# Mutating a minibinder against a DUF222 domain-containing protein

The target was a DUF222 domain-containing protein: MNARAEPHVWTASDLSRHRTAILAEAEQGAALVRSTAGQLLTFTAASRVTDLEHAPRIARMLGHAVTLLDKSPSASDVGELAFATGWDPTRRRRFVSDLRDVALHALALRDTAALDAFLEASTPRSSQGVIDPQRVSQILGAGSSRRRVRRSTVG

The starting binder was: RRRRASRLRLYRVLYMEGEQDGRLAPLTVIIYRDRRTGLFRVNVYDADGQPVSPAMLARVLDRLAAR

The predicted pose of the binder on its target:
């Protein structure tokens, strides 16, 4: 039995009638809206979503850092840290030690600016490409096509 | 004043296959959103963590782009 008040859940039709109240609630934290399909949606500040995404990324990165210290790690096993796979073991250990400190600091501050700068300074620059997101969003949303990958990579 | 590179935010890590010398090898494709420009920045590494050749990078970019 929870003694707290139940959360207010708006309906889809409330978006037209109570727009100002919903936006005010979202700006102060979050507003809950149930879609016509019945899914519960959260309206909140975009910056709050960005802040919440820092922790899952850092957790994955720290897990990948542990893998990077194992025997002969493959780039496909260490995600964002793929560039460090070819380093000798002493360099990898030093990198992971520095990364751990910067990543834990980013968690504590809820700010990844120093972590991002550390990663960018550590990353080789020779493999950069640039693409317009509108050109690739369908492919990235559905994942890479396995049929087209096989045919395109012949050569 | 502190120098900053463009602010990149991780968008996606993808795994693809690249052919070299008649063999398929895994590629790790790391995509960042450049918050300054709104464009994607794409880094591609082979299994040993080395940057792929410019020819392979172009092929990966073509694969990622809609036709």
């Amino acid at each position: 039995m929870n003694a707290r008040a139940e959360p207010h859940v708006w309906t889809a039709s409330d978006l037209s009638r109570h727009r100002t109240a919903i936006l005010a609630e979202a700006e102060q934290g979050a507003a809950l809206v149930r879609s016509t399909a019945g899914q519960l949606l959260t309206f909140t500040a975009a910056s709050r979503v960005t802040d919440l995404e820092h922790a899952p990324r850092i957790a994955r990165m720290l897990g990948h850092a542990v893998t990077l210290l194992d025997k002969s790690p493959s780039a496909s096993d260490v995600g964002e840290l793929a560039f460090a796979t070819g380093w000798d073991p002493t360099r990898r250990r030093r990198f992971v030690s520095d990364l751990r400190d910067v990543a834990l600091h980013a968690l504590a501050l809820r700010d990844t600016a120093a972590l991002d700068a550390f990663l960018e300074a550590s990353t080789p620059r020779s493999s950069q490409g640039v693409i317009d997101p509108q050109r690739v969003s369908q492919i990235l949303g559905a994942g890479s096509s396995r049929r087209r990958v096989r045919r395109s990579t012949v050569g | 004043r502190r120098r900053r590179a463009s602010r990149l935010r991780l968008y996606r890590v993808l795994y693809m296959e690249g052919e070299q010398d008649g063999r398929l090898a895994p590629l790790t494709v790391i995509i960042y959103r450049d918050r300054r420009t709104g464009l994607f920045r794409v880094n591609v590494y082979d299994a040993d963590g080395q940057p792929v050749s410019p020819a392979m990078l172009a092929r990966v970019l073509d694969r990622l782009a809609a036709r």

All structures and binding outcomes here were predicted by computer, not measured.

## The first and third strands

With L10F+R41V, predicted binding went up. On the binder's first strand, L10 had rested against target E80, and phenylalanine reached target R57 as well, plausibly because a flat ring suits the aliphatic stems of these charged residues. On the third strand, V41 lay against target Q128, giving up the arginine's hydrogen bond to it, while binder N43 gained one. Binder Y15 lost its hydrogen bond to the backbone of target S76. This comparison could not apportion the gain, and both mutations entered the parent sequence, the best design so far and the base for further variants.

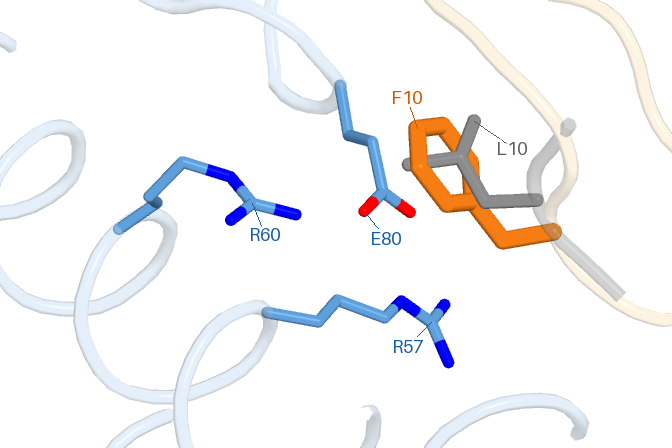
L10F beside target R57, R60 and E80, with the old side chain in gray, the new one in orange and target residues in blue. Dashes in these pictures mark polar contacts in a single prediction; the text goes by what most predictions agree on, which may be fewer bonds.

The G38Y variant looked like a worse binder than the parent sequence in the prediction, and was dropped. This third-strand position only grazed target P133, whether glycine or tyrosine. Elsewhere some contacts formed, but binder I31, V60 and L64 lost theirs with target L140, V154 and S137, respectively. The ring may have unsettled the fit without finding a surface of its own.

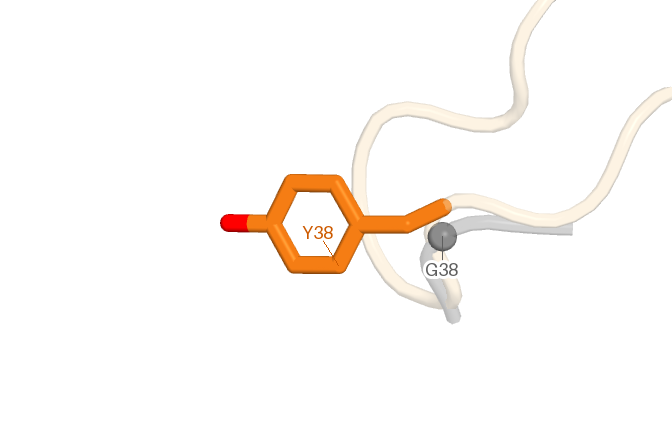
G38Y, with no target residue near enough to draw.

The V41Q+Y45N variant's computed binding fell far short of the parent sequence's, and it was discarded. Binder Q41 still lay against target Q128, and N45 against target A82 and F83, but binder N43 lost its hydrogen bond to Q128. A small polar amide probably covers the nonpolar A82 and F83 less well than a tyrosine ring, although the glutamine may have shared the blame.

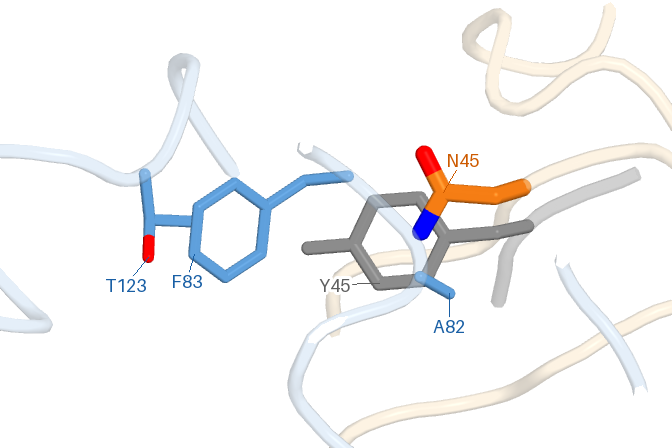
Y45N with target A82, F83 and T123.

## The chain ends, the sheet and the helix

Next came R1K, which neither raised nor lowered the predicted affinity. Neither side chain made a lasting contact with the target from the binder's N-terminal loop, and the charge was conserved. The parent sequence kept R1.

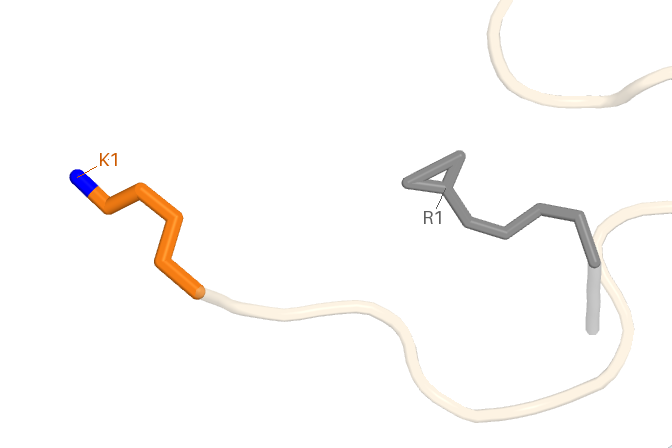
R1K, with the old binder superimposed on the new pose and no target residue near enough to draw.

Relative to the parent sequence, T28V+F40L seemed to leave modelled complex formation unaffected. On the second strand, V28 added target A75 to the threonine's contact with A82. Binder L40 kept the backbone hydrogen bond to target I131 and the packing against I131 and P133, but no longer reached V136 and L140. Either a gain offset a loss or both mutations mattered little, and the pair was set aside.

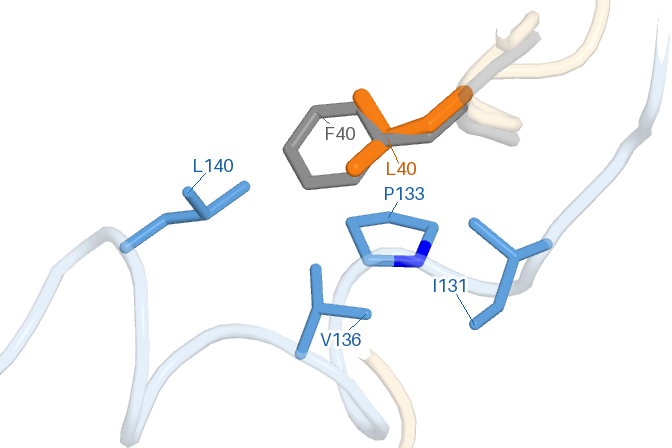
F40L among target I131, P133, V136 and L140.

With D46F+R67Y, predicted binding went down sharply, so the parent sequence stood. Both positions lay in binder loops. F46 merely brushed target A75, as the aspartate had, and Y67 skimmed target Q138 where the arginine had no regular partner. Binder V42, Y45 and V60 lost their packing against target G129, A82 and V154, respectively, though V44 gained a backbone hydrogen bond to target S127. Trading charges for rings with little to bury against may have disturbed the fit.

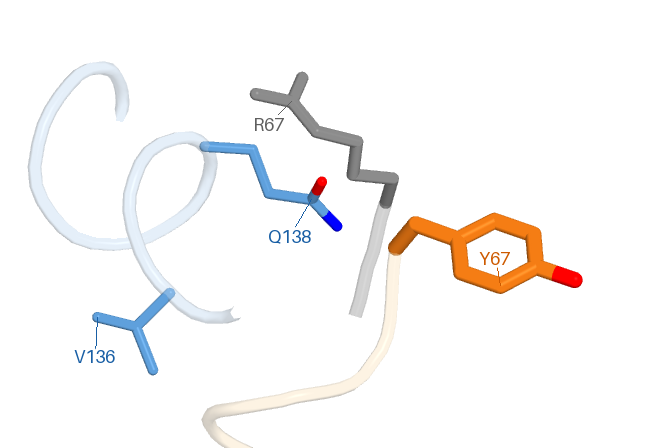
R67Y near target V136 and Q138.

The N43R+L64T variant looked neither better nor worse than the parent sequence in computed binding, and was not kept. On the third strand, R43 preserved the hydrogen bond to target Q128 and added a salt bridge to E120. In the helix, T64 lost the leucine's backbone hydrogen bonding to target S137 and settled against Q138 and I139. The pose shifted, with target L140 losing contacts to binder R12, I31 and F40 and meeting Y11 instead. Gains and losses may have cancelled.

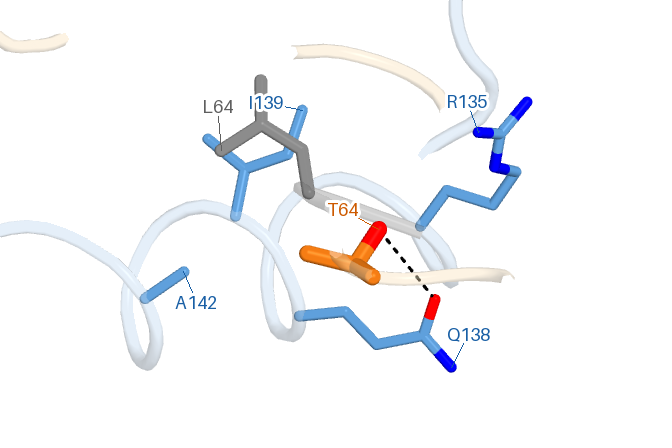
L64T with target R135, Q138, I139 and A142, the old binder superimposed on the new pose.

The T28V+L57M variant's predicted binding outperformed the parent sequence's, and both mutations were carried forward. Binder V28 again touched target A75 as well as A82. Valine replaces threonine's hydroxyl with a methyl, a reasonable match for alanines. In the helix, M57 stayed against target Q128 and G129 but lost the leucine's contact with S127. The valine offered the more visible explanation, but neither mutation was tested alone.

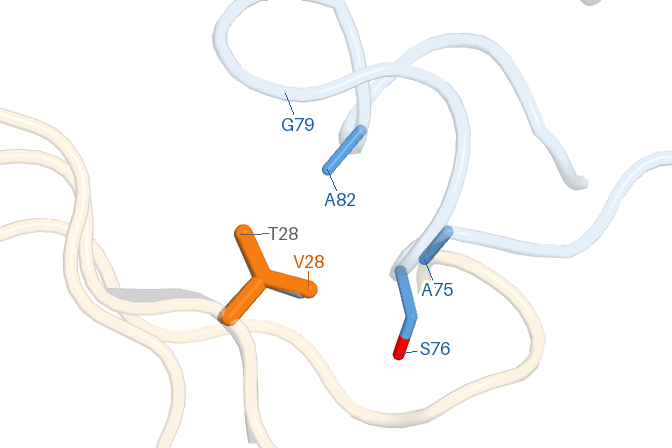
T28V with target A75, S76, G79 and A82.

## Around target G79 and E120

The A5G+V13T pair neither raised nor lowered the expected affinity, and was left behind. In the N-terminal loop, glycine gave up alanine's marginal contact with target E120. On the first strand, V13 had sat against target G79, whereas threonine only grazed G79 and E80. Binder D48 also lost its backbone hydrogen bond to target G86. Apparently these contacts carried little weight.

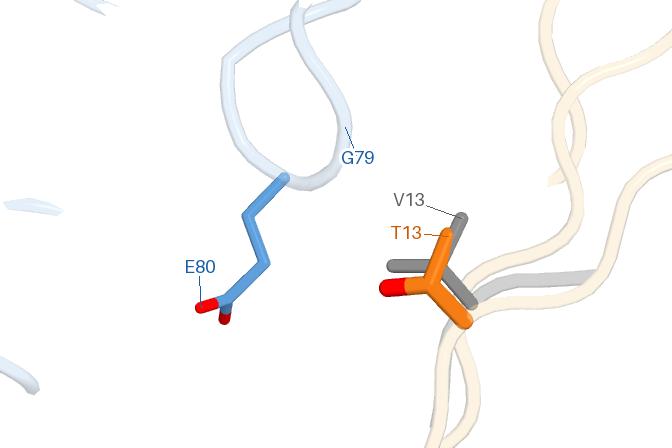
V13T beside target G79 and E80.

Relative to the parent sequence, N43R alone seemed to favor complex formation in the model, and it was adopted. Like the asparagine, the arginine hydrogen-bonded to target Q128, but it also lay against T123 and formed a salt bridge with E120, which lost its hydrogen bond to binder S6. Length and positive charge probably let it span this patch. In hindsight, L64T may have masked this benefit earlier, though the parent sequence had since changed.

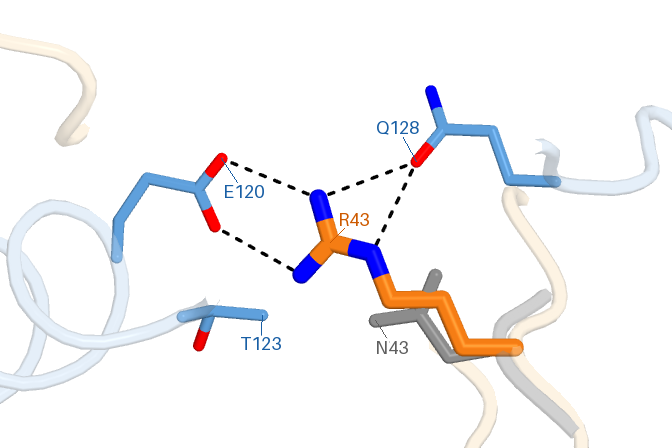
N43R with target E120, T123 and Q128.

## Near target P133 and R151

With R33M, predicted binding stayed put. The second-strand arginine had leaned on target P133, and methionine scarcely reached it, suggesting that neither this contact nor the charge contributed much. The parent sequence retained R33.

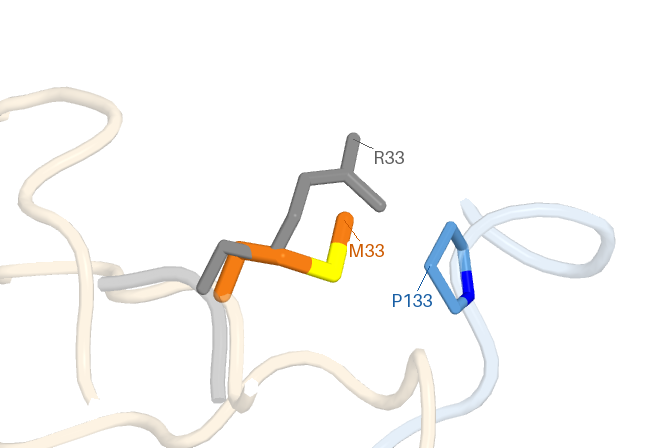
R33M beside target P133.

The E17R+A47E variant looked about as good a binder as the parent sequence in the prediction, and was not taken up. On the first strand, E17's salt bridge to target R151 disappeared, while R17 made backbone hydrogen bonds with target S152 and V154. In a binder loop, E47 kept the alanine's backbone hydrogen bond to target A75.

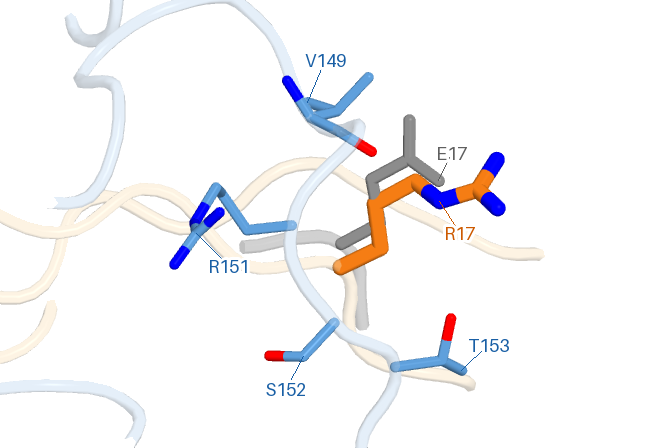
E17R with target V149, R151, S152 and T153.

The E17R variant's computed binding paralleled that of the parent sequence, which kept its glutamate. On its own, the mutation replaced the salt bridge with a positive charge close to target R151, normally an unfavorable exchange. The backbone pairing with target S152 and V154 appeared again and may have compensated, or the salt bridge may have been worth little.

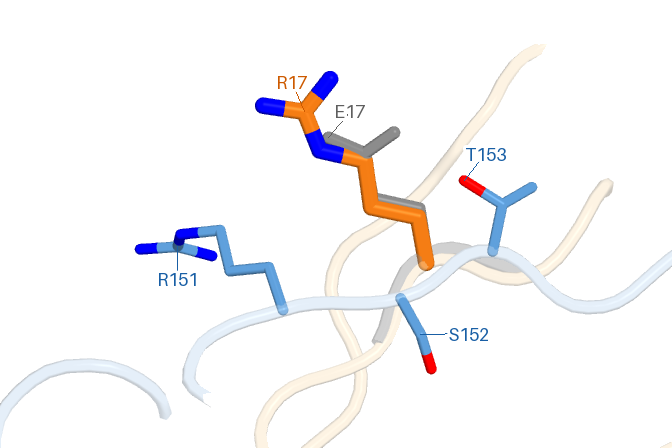
E17R with target R151, S152 and T153.

## The target's E80 and I131 patches

The F10W+F40L pair lowered the predicted affinity and was rejected. Binder W10 kept the packing against target R57 and E80 and even added a hydrogen bond to E80. Binder L40 once more fell short of target V136 and L140. Lost hydrophobic packing was a plausible cause, but F40L had been tolerated alongside T28V, so the bulkier tryptophan could also have been responsible.

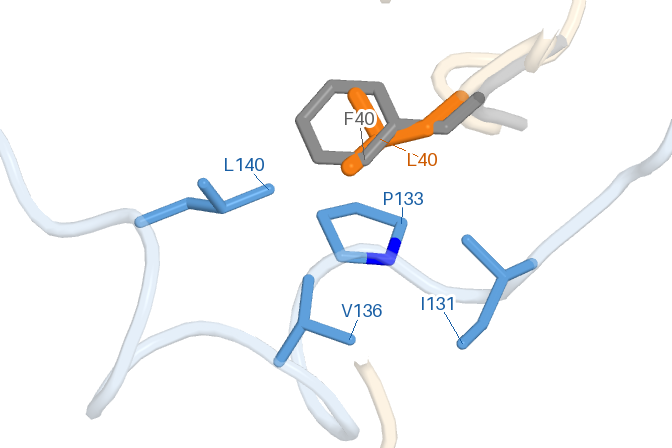
F40L with target I131, P133, V136 and L140.

Relative to the parent sequence, A47E seemed to leave modelled complex formation unchanged, and was not retained. This loop residue held target A75 through its backbone, which glutamate could do as well as alanine. Binder R12 lost its packing against target L140 at no evident cost.

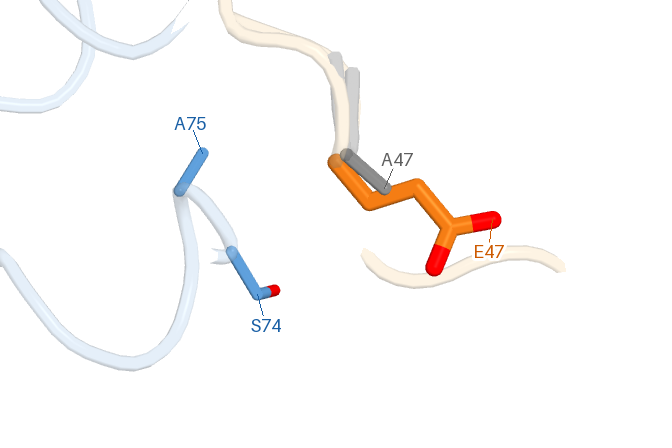
A47E near target S74 and A75.

With I30F+M57G, predicted binding went down steeply, and the variant was dropped. In the parent sequence, second-strand I30 had rested on target E80, and helical M57 on target Q128 and G129. The variant could not be placed reliably on the target, so there were no new contacts to interpret. A ring at 30 might crowd the interface, and glycine both removes a side chain and tends to destabilize helices, but these remained guesses.

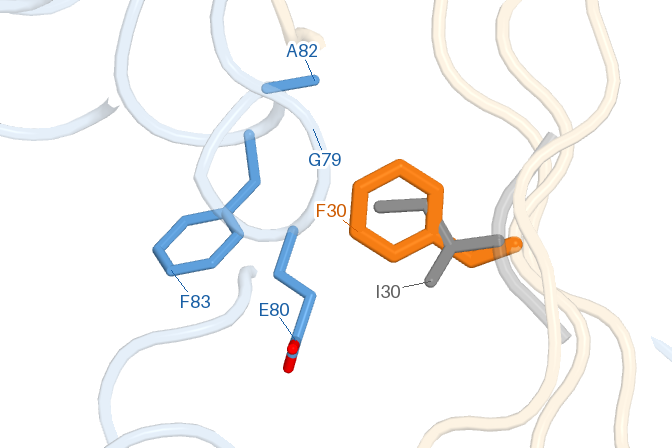
I30F with target G79, E80, A82 and F83.

The F10L variant looked like a worse binder than the parent sequence in the prediction, so F10 stayed. Leucine touched both target R57 and E80 here, and the loss was elsewhere, between binder V13 and target G79. Since that contact had seemed dispensable in A5G+V13T, the contacts did not readily explain the result. The reversion did isolate position 10, suggesting that phenylalanine had contributed to the first gain, perhaps through the closeness of its fit.

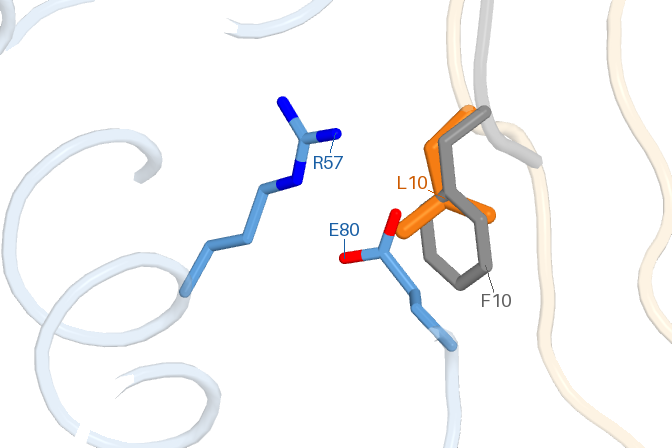
F10L beside target R57 and E80.

## The whole interface

The best design carried L10F+T28V+R41V+N43R+L57M and was predicted to bind far better than the starting binder, with a confidently modelled interface.

Its sequence was: RRRRASRLRFYRVLYMEGEQDGRLAPLVVIIYRDRRTGLFVVRVYDADGQPVSPAMMARVLDRLAAR

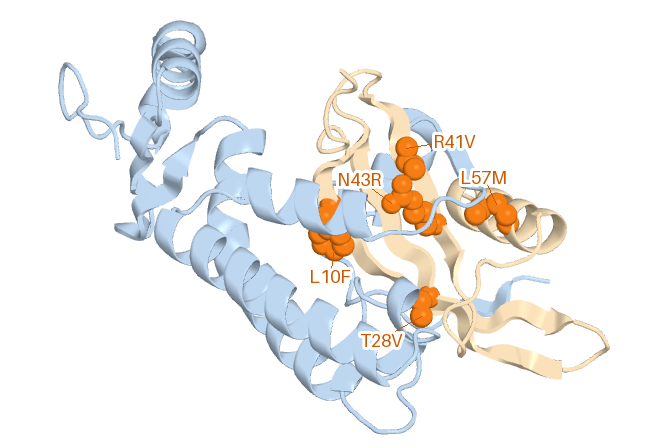
The final complex, with the target in pale blue, the binder in pale orange and side chains that differ from the start as orange spheres.

The predictions favored a binder whose third strand paired with the target's backbone, F40 with target I131 and V42 with target G129. The clearest side-chain preferences, each isolated by a single mutation, were for phenylalanine over leucine at binder position 10, against target R57 and E80, and for a long, positive arginine at 43, between target E120 and Q128. Paired mutations gave less direct support for aromatic rings at 40, facing target V136 and L140, and at 45, facing target A82 and F83. The same held for the binder's nonpolar V28, I30, V41 and M57.

The predictions disfavored new aromatic rings where the binder hardly met the target, at 38 and at 46 and 67 together. They also went against polar amides at 41 and 45 together, tryptophan at 10 with leucine at 40, and a ring at 30 with glycine in the helix at 57. Changes of charge at binder positions 17, 33 and 47 made little difference to predicted binding.